The target is an ACT domain-containing protein from a Candidatus Bathyarchaeota archaeon, and the sequence used may be just one domain of it. Its site spans a helix, the loop before it and the strand after it, offering both nonpolar side chains and exposed backbone.

Target sequence: MFILLSSSNGKITIPIRELNIDDGCFLVYKHGKKLMLKRIGDLNDVVVYVRVQVNNVPGIKANVMLKLAEYSELKTAKFEEKGEEIIIHLVVKVIDNNFFRKISDDLRETLHVKKCDISILNHSLD

The binder is an antibody Fv, starting from: VH: QVQLVQSGAEVKKPGASVKVSCETSGYISRDYAISWVRQAPGHGLEWMGWISLSDGDTNYAQKLQGRVTMTTDTSTSTAYMELRSLRSDDTAVYYCARMFKFLRIILYWGQGTLVTVSS VL: DIQMTQSPSSVSASVGDRVTITCRASQGISIELAWFQHKPGKAPKLLIYAGSMLWSGVPSRFSGSGSGTDFTLTISSLQPEDFATYYCQQYDSEPLTFGQGTRLEIK

Here is the predicted structure of the unmutated complex.
């Protein structure tokens, strides 16, 4: 089944029900020259973007991912290596009520973590 | 704290089957699987395979293909490992372990279940 | 399959000693190596992952190093509770494989 869509004012509307895709929370990102749409949860799920700046030491990526996996389900991870530092970009679905209370402190207390920014991804309106 | 609680010791005859249970605490996430590892008396640890808690996908060690079945019951947060056509060299302590799937890192282990296969 | 070879097979040491255990992989595994402590009748415990990362709650006297094929676990000041068998384990590829173990005995 094919659906042809046209953009309007820099936006496209996707009739997901006609494609037999359930309502929910979708992550939209660019993969190469493709636009990717991934259903990552239900409408009530809390989805968080976590940005962690770390020293580039062996195993640090695994350490950060394991800490986040204690309170959340990992959806994407992207690594930006800048010589002696790595910027770790994570999108997670919150699964534990303690996430917001504990994860910032846990990450900041981790050896080689220089900075940690945490933000809830709000639904795009329109 | 993550806890894995396994079923009790079993004594079996050659040719029989055994099914070991592993109850895990906490939320089931797609990030984790249950890995099964055994240790025969006087031997090292041998990986048997893993099962995904969220969708039931399995990956078995090639040595055990055809003899092992791993299942889950998500309503009880329990994983099962069944080993069929038992031989005396299947006598071992069987461990379940919680594995971080993305990296295949084993994090937490159950207490172990002794299975004795004797004629 | 990736064979993991530990050395030595056993070590006798006194409280306060520095103990070093080595692990060699039959092919390169980058840093995809873990160390476990196993005491009789107890569940094995994770000590080190990614070659050198200390697991939560593990005493800082434990450390790991290495990459590629050669890895080392070090206990900087041996304590009575460190009597155990130690295993390395690669997780670079399936099947997951373990070293044969190193038994640490306290004099």

Binder residues are marked HC (heavy chain) or LC (light chain) and numbered sequentially along each chain; unmarked residues are the target's. However plausible they look, all structures and binding effects here are computed, not measured. Each design is compared with the baseline, the best design up to that point.

The first design carries LC p.Tyr49Met. This framework tyrosine lies against Ala62, Asn63 and Leu66 of the target helix and hydrogen-bonds to Asn63. The predicted outcome for binding is a steep decline. The variant has no reliable modelled pose, so its contacts cannot be read. Methionine has neither the flat ring nor the hydroxyl, and the helix probably needs one or both.

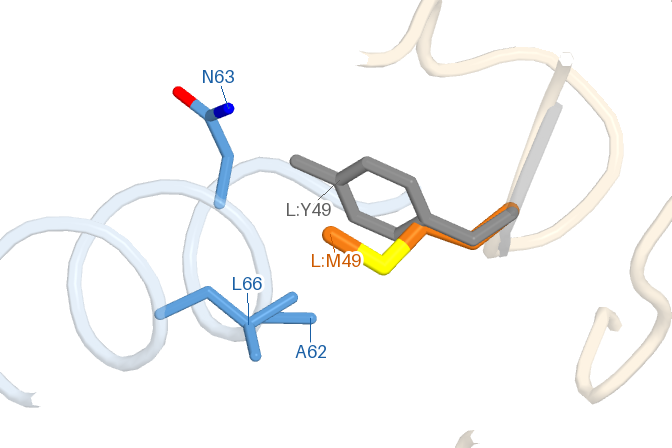
LC p.Tyr49Met, laid onto the earlier pose near Ala62, Asn63 and Leu66, with the old side chain gray, the new one orange and target residues blue. Each close-up shows one of several predicted models, with close polar atoms joined by dashes; the text counts only contacts that most of the models share.

Next comes HC p.Tyr32Arg + HC p.Leu103Asp + LC p.Ile31Leu. In the baseline, HC Tyr32 in CDR-H1 hydrogen-bonds to the Ala69 backbone, HC Leu103 in CDR-H3 rests on Ala62, and LC Ile31 in CDR-L1 meets Pro58. This variant's predicted affinity sinks far below the baseline. The model cannot place it with confidence. Bringing two charges to a largely nonpolar helix face could be costly, but no single mutation can be blamed.

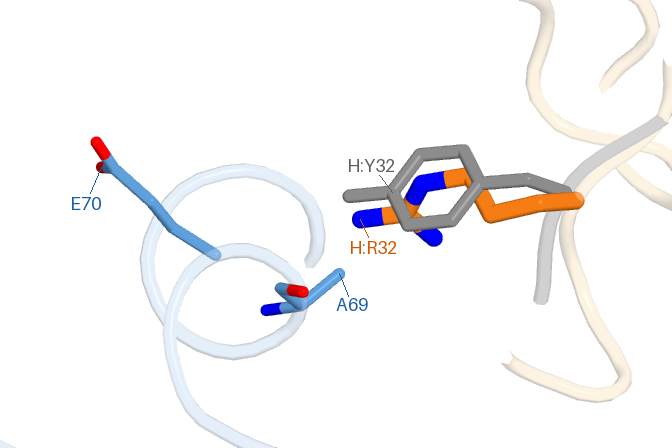
HC p.Tyr32Arg, laid onto the earlier pose beside Ala69 and Glu70.

HC p.Arg30Thr replaces a CDR-H1 arginine that leans on Glu73 in the target strand. Its computed effect is to strengthen binding, and it enters the baseline. The threonine keeps the Glu73 contact, and HC Leu103 now also reaches Met65. Later models show the threonine hydrogen-bonding to Glu73, so a short polar side chain may fit here better than a long flexible one, despite the arginine's complementary charge.

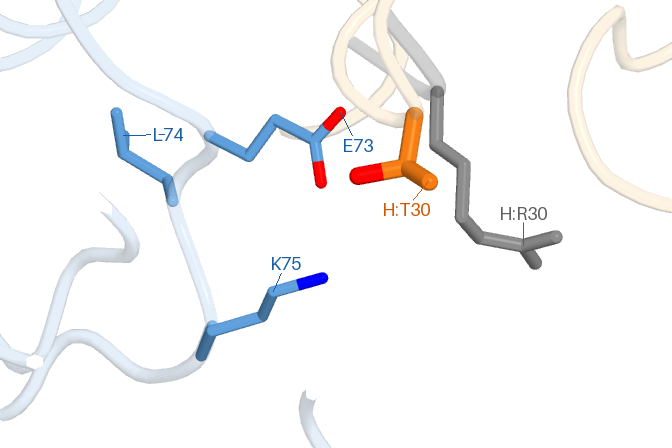
HC p.Arg30Thr with Glu73, Leu74 and Lys75.

The following design makes three changes: HC p.Ser29Thr + HC p.Phe102Trp + LC p.Met53Gln. HC Ser29 only grazes Glu73 and Ile95, HC Phe102 in CDR-H3 sits on Met65, and LC Met53 in CDR-L2 covers Gly59 and Asn63. The predicted outcome is essentially no change, and the baseline stands. HC Thr29 settles against Glu73 and Ile95, and HC Trp102 extends from Met65 along Leu74 to Ala77. LC Gln53 keeps Gly59 and hydrogen-bonds to the Pro58 backbone but leaves Asn63, while HC Leu103 loses Met65. Gains and losses may cancel.

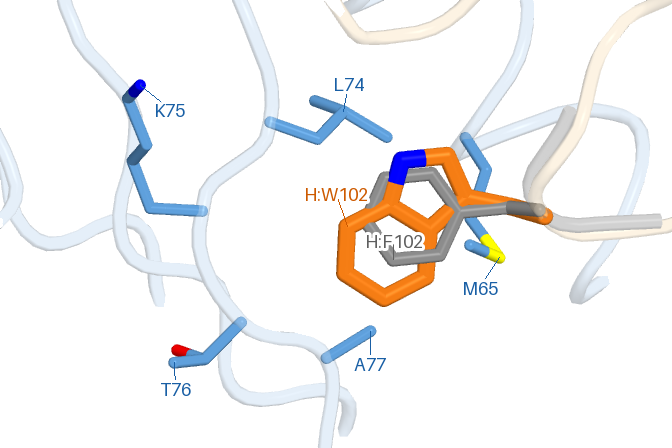
HC p.Phe102Trp with Met65, Leu74, Lys75, Thr76 and Ala77.

HC p.Asp31Ile alters a CDR-H1 aspartate that touches Glu73 and hydrogen-bonds to the Leu74 backbone. The variant's affinity is expected to fall well below the baseline. No dependable pose emerges. An isoleucine side chain cannot form hydrogen bonds, so it would probably cover polar backbone groups while leaving them without a partner.

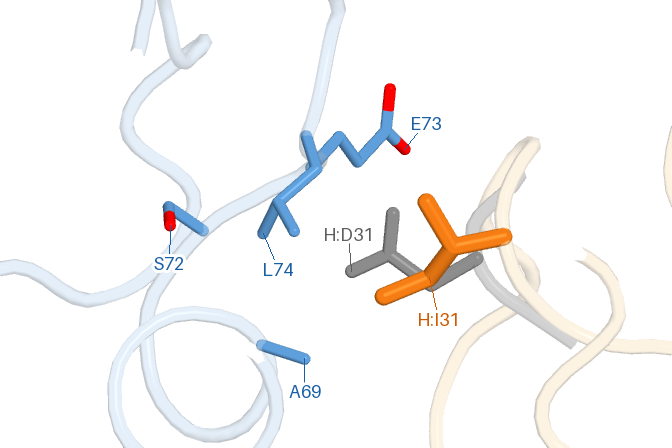
HC p.Asp31Ile, laid onto the earlier pose among Ala69, Ser72, Glu73 and Leu74.

HC p.Leu103Phe enlarges the CDR-H3 residue lying over Ala62 and Met65. The mutation is predicted to strengthen binding and is carried forward. The ring keeps both contacts and adds Lys61, while neighbouring HC Phe102 picks up Phe79. Alanine's small side chain leaves room on the helix, and the broader ring probably buries more of that surface.

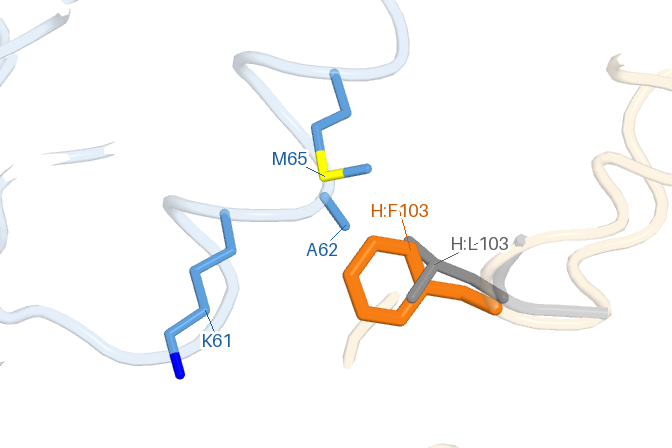
HC p.Leu103Phe with Lys61, Ala62 and Met65.

Another design combines HC p.Thr30Lys + HC p.Ile105Pro + LC p.Tyr49Ser. HC Thr30 hydrogen-bonds with Glu73, including a backbone bond, HC Ile105 in CDR-H3 brushes Ala62 and Leu66, and LC Tyr49 still holds Ala62, Asn63 and Leu66. The computed outcome is a large decline in binding. The pose is too uncertain to interpret. Losing the tyrosine could be enough, given the methionine result there. However, lysine also restores a long side chain at HC 30, and proline may distort the loop.

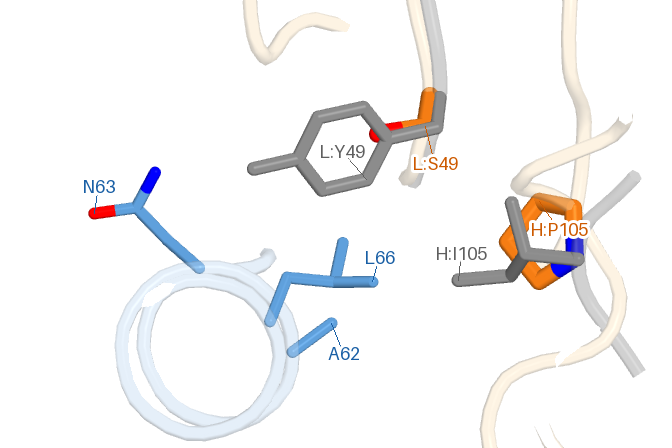
LC p.Tyr49Ser and HC p.Ile105Pro, laid onto the earlier pose near Ala62, Asn63 and Leu66.

In HC p.Ser29Thr + HC p.Asp31Asn + LC p.Tyr91Asn, the serine being replaced skims Glu73 and Ile95. The aspartate touches Glu73 and Leu74 and bonds to the Leu74 backbone, while the CDR-L3 tyrosine has no lasting target contact. Predicted affinity rises above the baseline, and all three mutations are kept. HC Asn31 rests on Ala69 and hydrogen-bonds to the backbone of Ala69, Ser72 and Leu74. HC Thr29 lies against Glu73, and LC Asn91 stays clear of the target.

An amide can both donate and accept hydrogen bonds, which suits exposed backbone, and it removes a negative charge from beside Glu73. That makes HC Asn31 an appealing explanation, although this design does not isolate it.

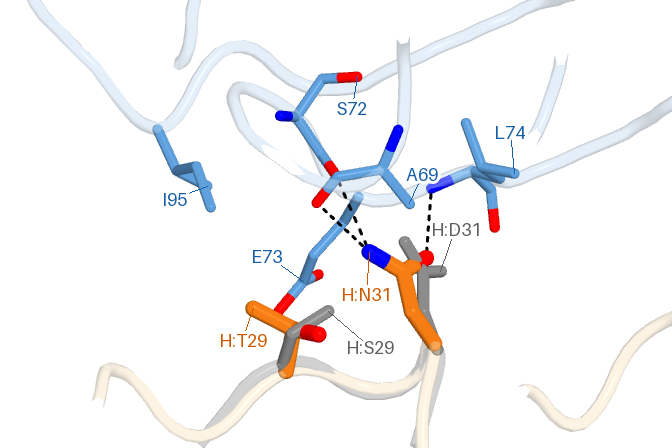
HC p.Asp31Asn and HC p.Ser29Thr with Ala69, Ser72, Glu73, Leu74 and Ile95.

HC p.Phe100Leu changes a CDR-H3 ring that bridges Met65 and Leu66 on the helix and Leu74 on the strand. In the model, it weakens binding sharply. The leucine retains only Leu66. Contacts shift elsewhere too: HC Thr29 loses Glu73, while HC Ile28 gains Tyr71, HC Asn31 gains Leu74 and HC Phe102 gains Thr76. These do not compensate, which suggests that the site needs a side chain large enough to span helix and strand.

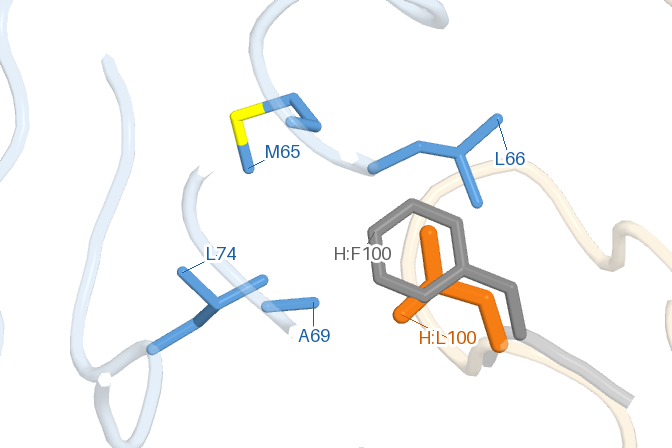
HC p.Phe100Leu with Met65, Leu66, Ala69 and Leu74.

A single change is then made to the ring covering Lys61, Ala62 and Met65: HC p.Phe103Asp. The predicted outcome for binding is a decline. The aspartate makes only glancing contact with Ala62 and Met65, and none with Lys61 despite the opposite charge. Phenylalanine outdoes both leucine and aspartate here, so nonpolar coverage seems to be what counts.

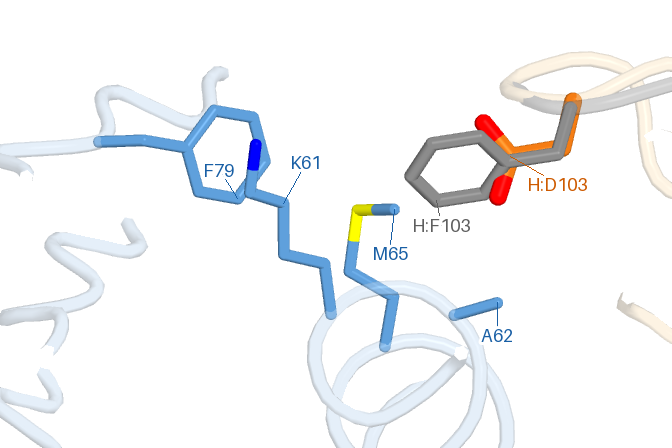
HC p.Phe103Asp with Lys61, Ala62, Met65 and Phe79.

HC p.Phe102Trp is now tried alone, on a phenylalanine that contacts Met65, Leu74 and Ala77. The variant's computed affinity climbs above the baseline, which it replaces. The indole keeps those contacts and adds Lys75 and Thr76, probably gaining by lying along more of the strand. The same mutation was part of an earlier design that came out level, so either its companions masked the benefit or the benefit depends on mutations adopted since.

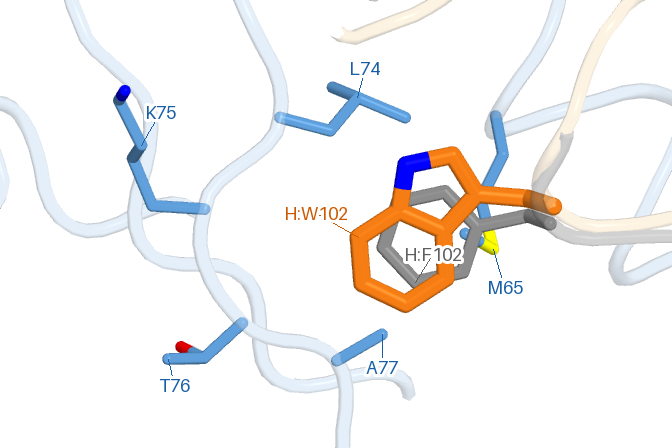
HC p.Phe102Trp with Met65, Leu74, Lys75, Thr76 and Ala77.

LC p.Ser30Asn swaps a CDR-L1 serine that makes no consistent contact with the target. It is predicted to leave binding about as it is, and is not adopted. The asparagine finds no partner on the target either, as might be expected of a modest polar exchange outside the interface.

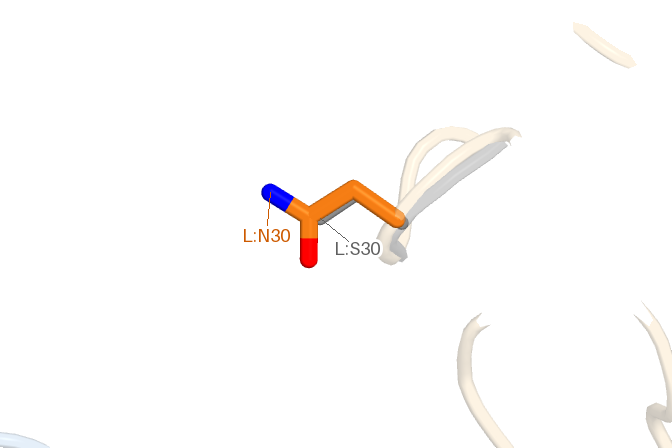
LC p.Ser30Asn, with no target residue close enough to draw.

The next mutation is HC p.Asn31Arg, at the residue that touches Ala69 and bonds to the backbone of Ala69, Ser72 and Leu74. The modelled outcome is a severe drop in binding. The variant cannot be positioned reliably. Arginine is a good hydrogen-bond donor but is probably too long for this spot. Taken with the aspartate, isoleucine and asparagine designs, this points to a need for both small size and polarity.

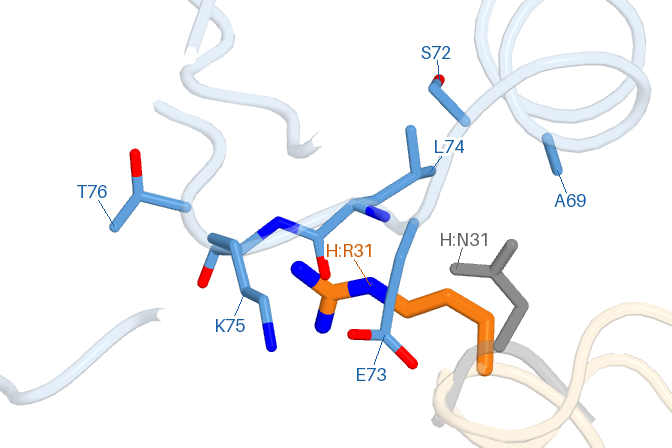
HC p.Asn31Arg, laid onto the earlier pose near Ala69, Ser72, Glu73, Leu74, Lys75 and Thr76.

HC p.Tyr32Val shortens a residue that, in this baseline, only just reaches Ala69. Predicted affinity falls below the baseline. The valine has no steady target contact, and HC Asn31 loses its close fit with Ala69 and its bond to Ser72. New contacts, from HC Asn31 to Leu74 and a hydrogen bond from HC Tyr27 to Asp96, do not make up for it. The tyrosine may matter mainly by holding its neighbour in place.

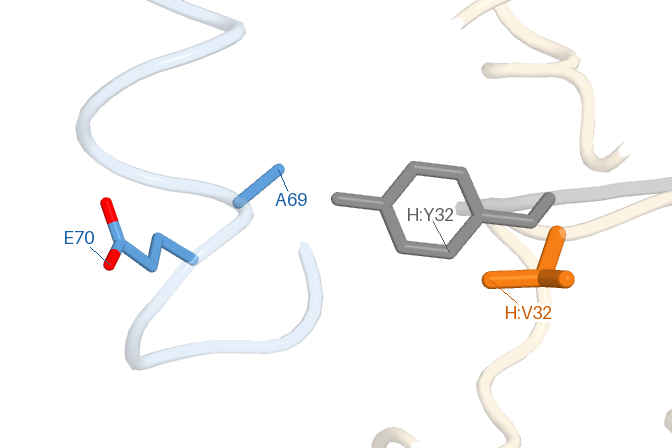
HC p.Tyr32Val beside Ala69 and Glu70.

LC p.Trp55Phe trims a CDR-L2 ring that lightly touches Leu66. Its expected effect is to leave binding roughly unchanged, so the baseline stays. The phenylalanine no longer meets the target consistently, while HC Tyr32 regains its hydrogen bond to the Ala69 backbone. The tryptophan's marginal contact seems to contribute little.

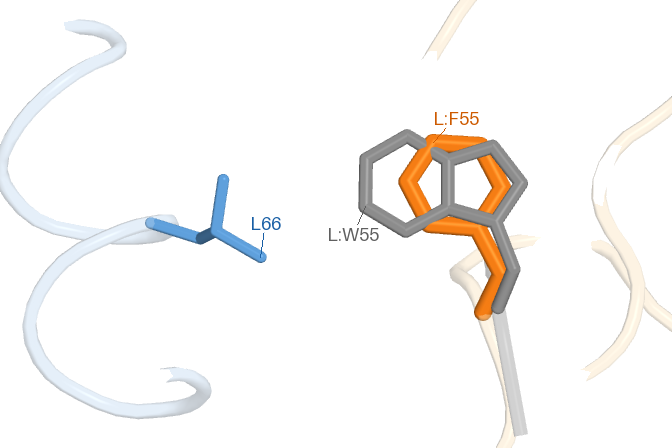
LC p.Trp55Phe beside Leu66.

The best design overall is the one produced by adding HC p.Phe102Trp alone. Relative to the start, it carries HC p.Ser29Thr + HC p.Arg30Thr + HC p.Asp31Asn + HC p.Phe102Trp + HC p.Leu103Phe + LC p.Tyr91Asn. It is predicted to bind far better, with a confidently modelled interface.

Its sequence is: VH: QVQLVQSGAEVKKPGASVKVSCETSGYITTNYAISWVRQAPGHGLEWMGWISLSDGDTNYAQKLQGRVTMTTDTSTSTAYMELRSLRSDDTAVYYCARMFKWFRIILYWGQGTLVTVSS VL: DIQMTQSPSSVSASVGDRVTITCRASQGISIELAWFQHKPGKAPKLLIYAGSMLWSGVPSRFSGSGSGTDFTLTISSLQPEDFATYYCQQNDSEPLTFGQGTRLEIK

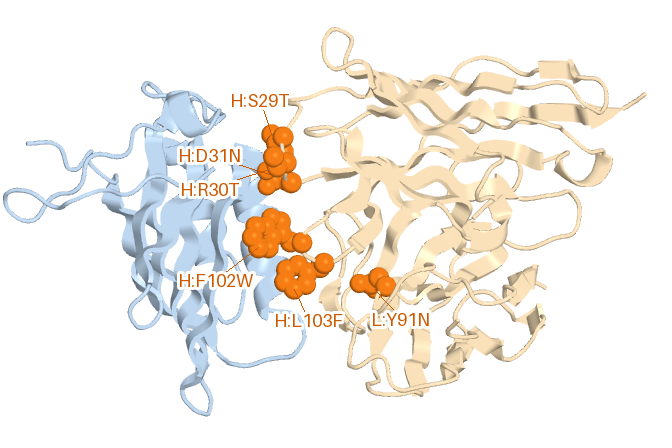
The whole final complex, with the target pale blue, the binder pale orange and the side chains that differ from the start as orange spheres.

For this target, the predictions favor large aromatic side chains over the helix and the adjoining strand. HC Phe100 spans Met65, Leu66, Ala69 and Leu74, HC Trp102 runs from Met65 to Ala77 along the strand, and HC Phe103 covers Lys61, Ala62 and Met65. LC Tyr49 adds a ring on the helix and a hydrogen bond to Asn63. Where helix turns into strand, they favor short, neutral polar residues: HC Thr30 for Glu73 and HC Asn31 for the backbone of Ala69, Ser72 and Leu74, with HC Tyr32 retained beside them. HC Tyr27, HC Thr29, HC Leu107, LC Ile31 and LC Met53 complete the interface, though none is tested alone.

The predictions disfavor a smaller side chain at HC 100 or HC 32, an acid at HC 103, a long or nonpolar residue at HC 31, and loss of the tyrosine at LC 49. The conservative swaps at LC 30 and LC 55 make little predicted difference.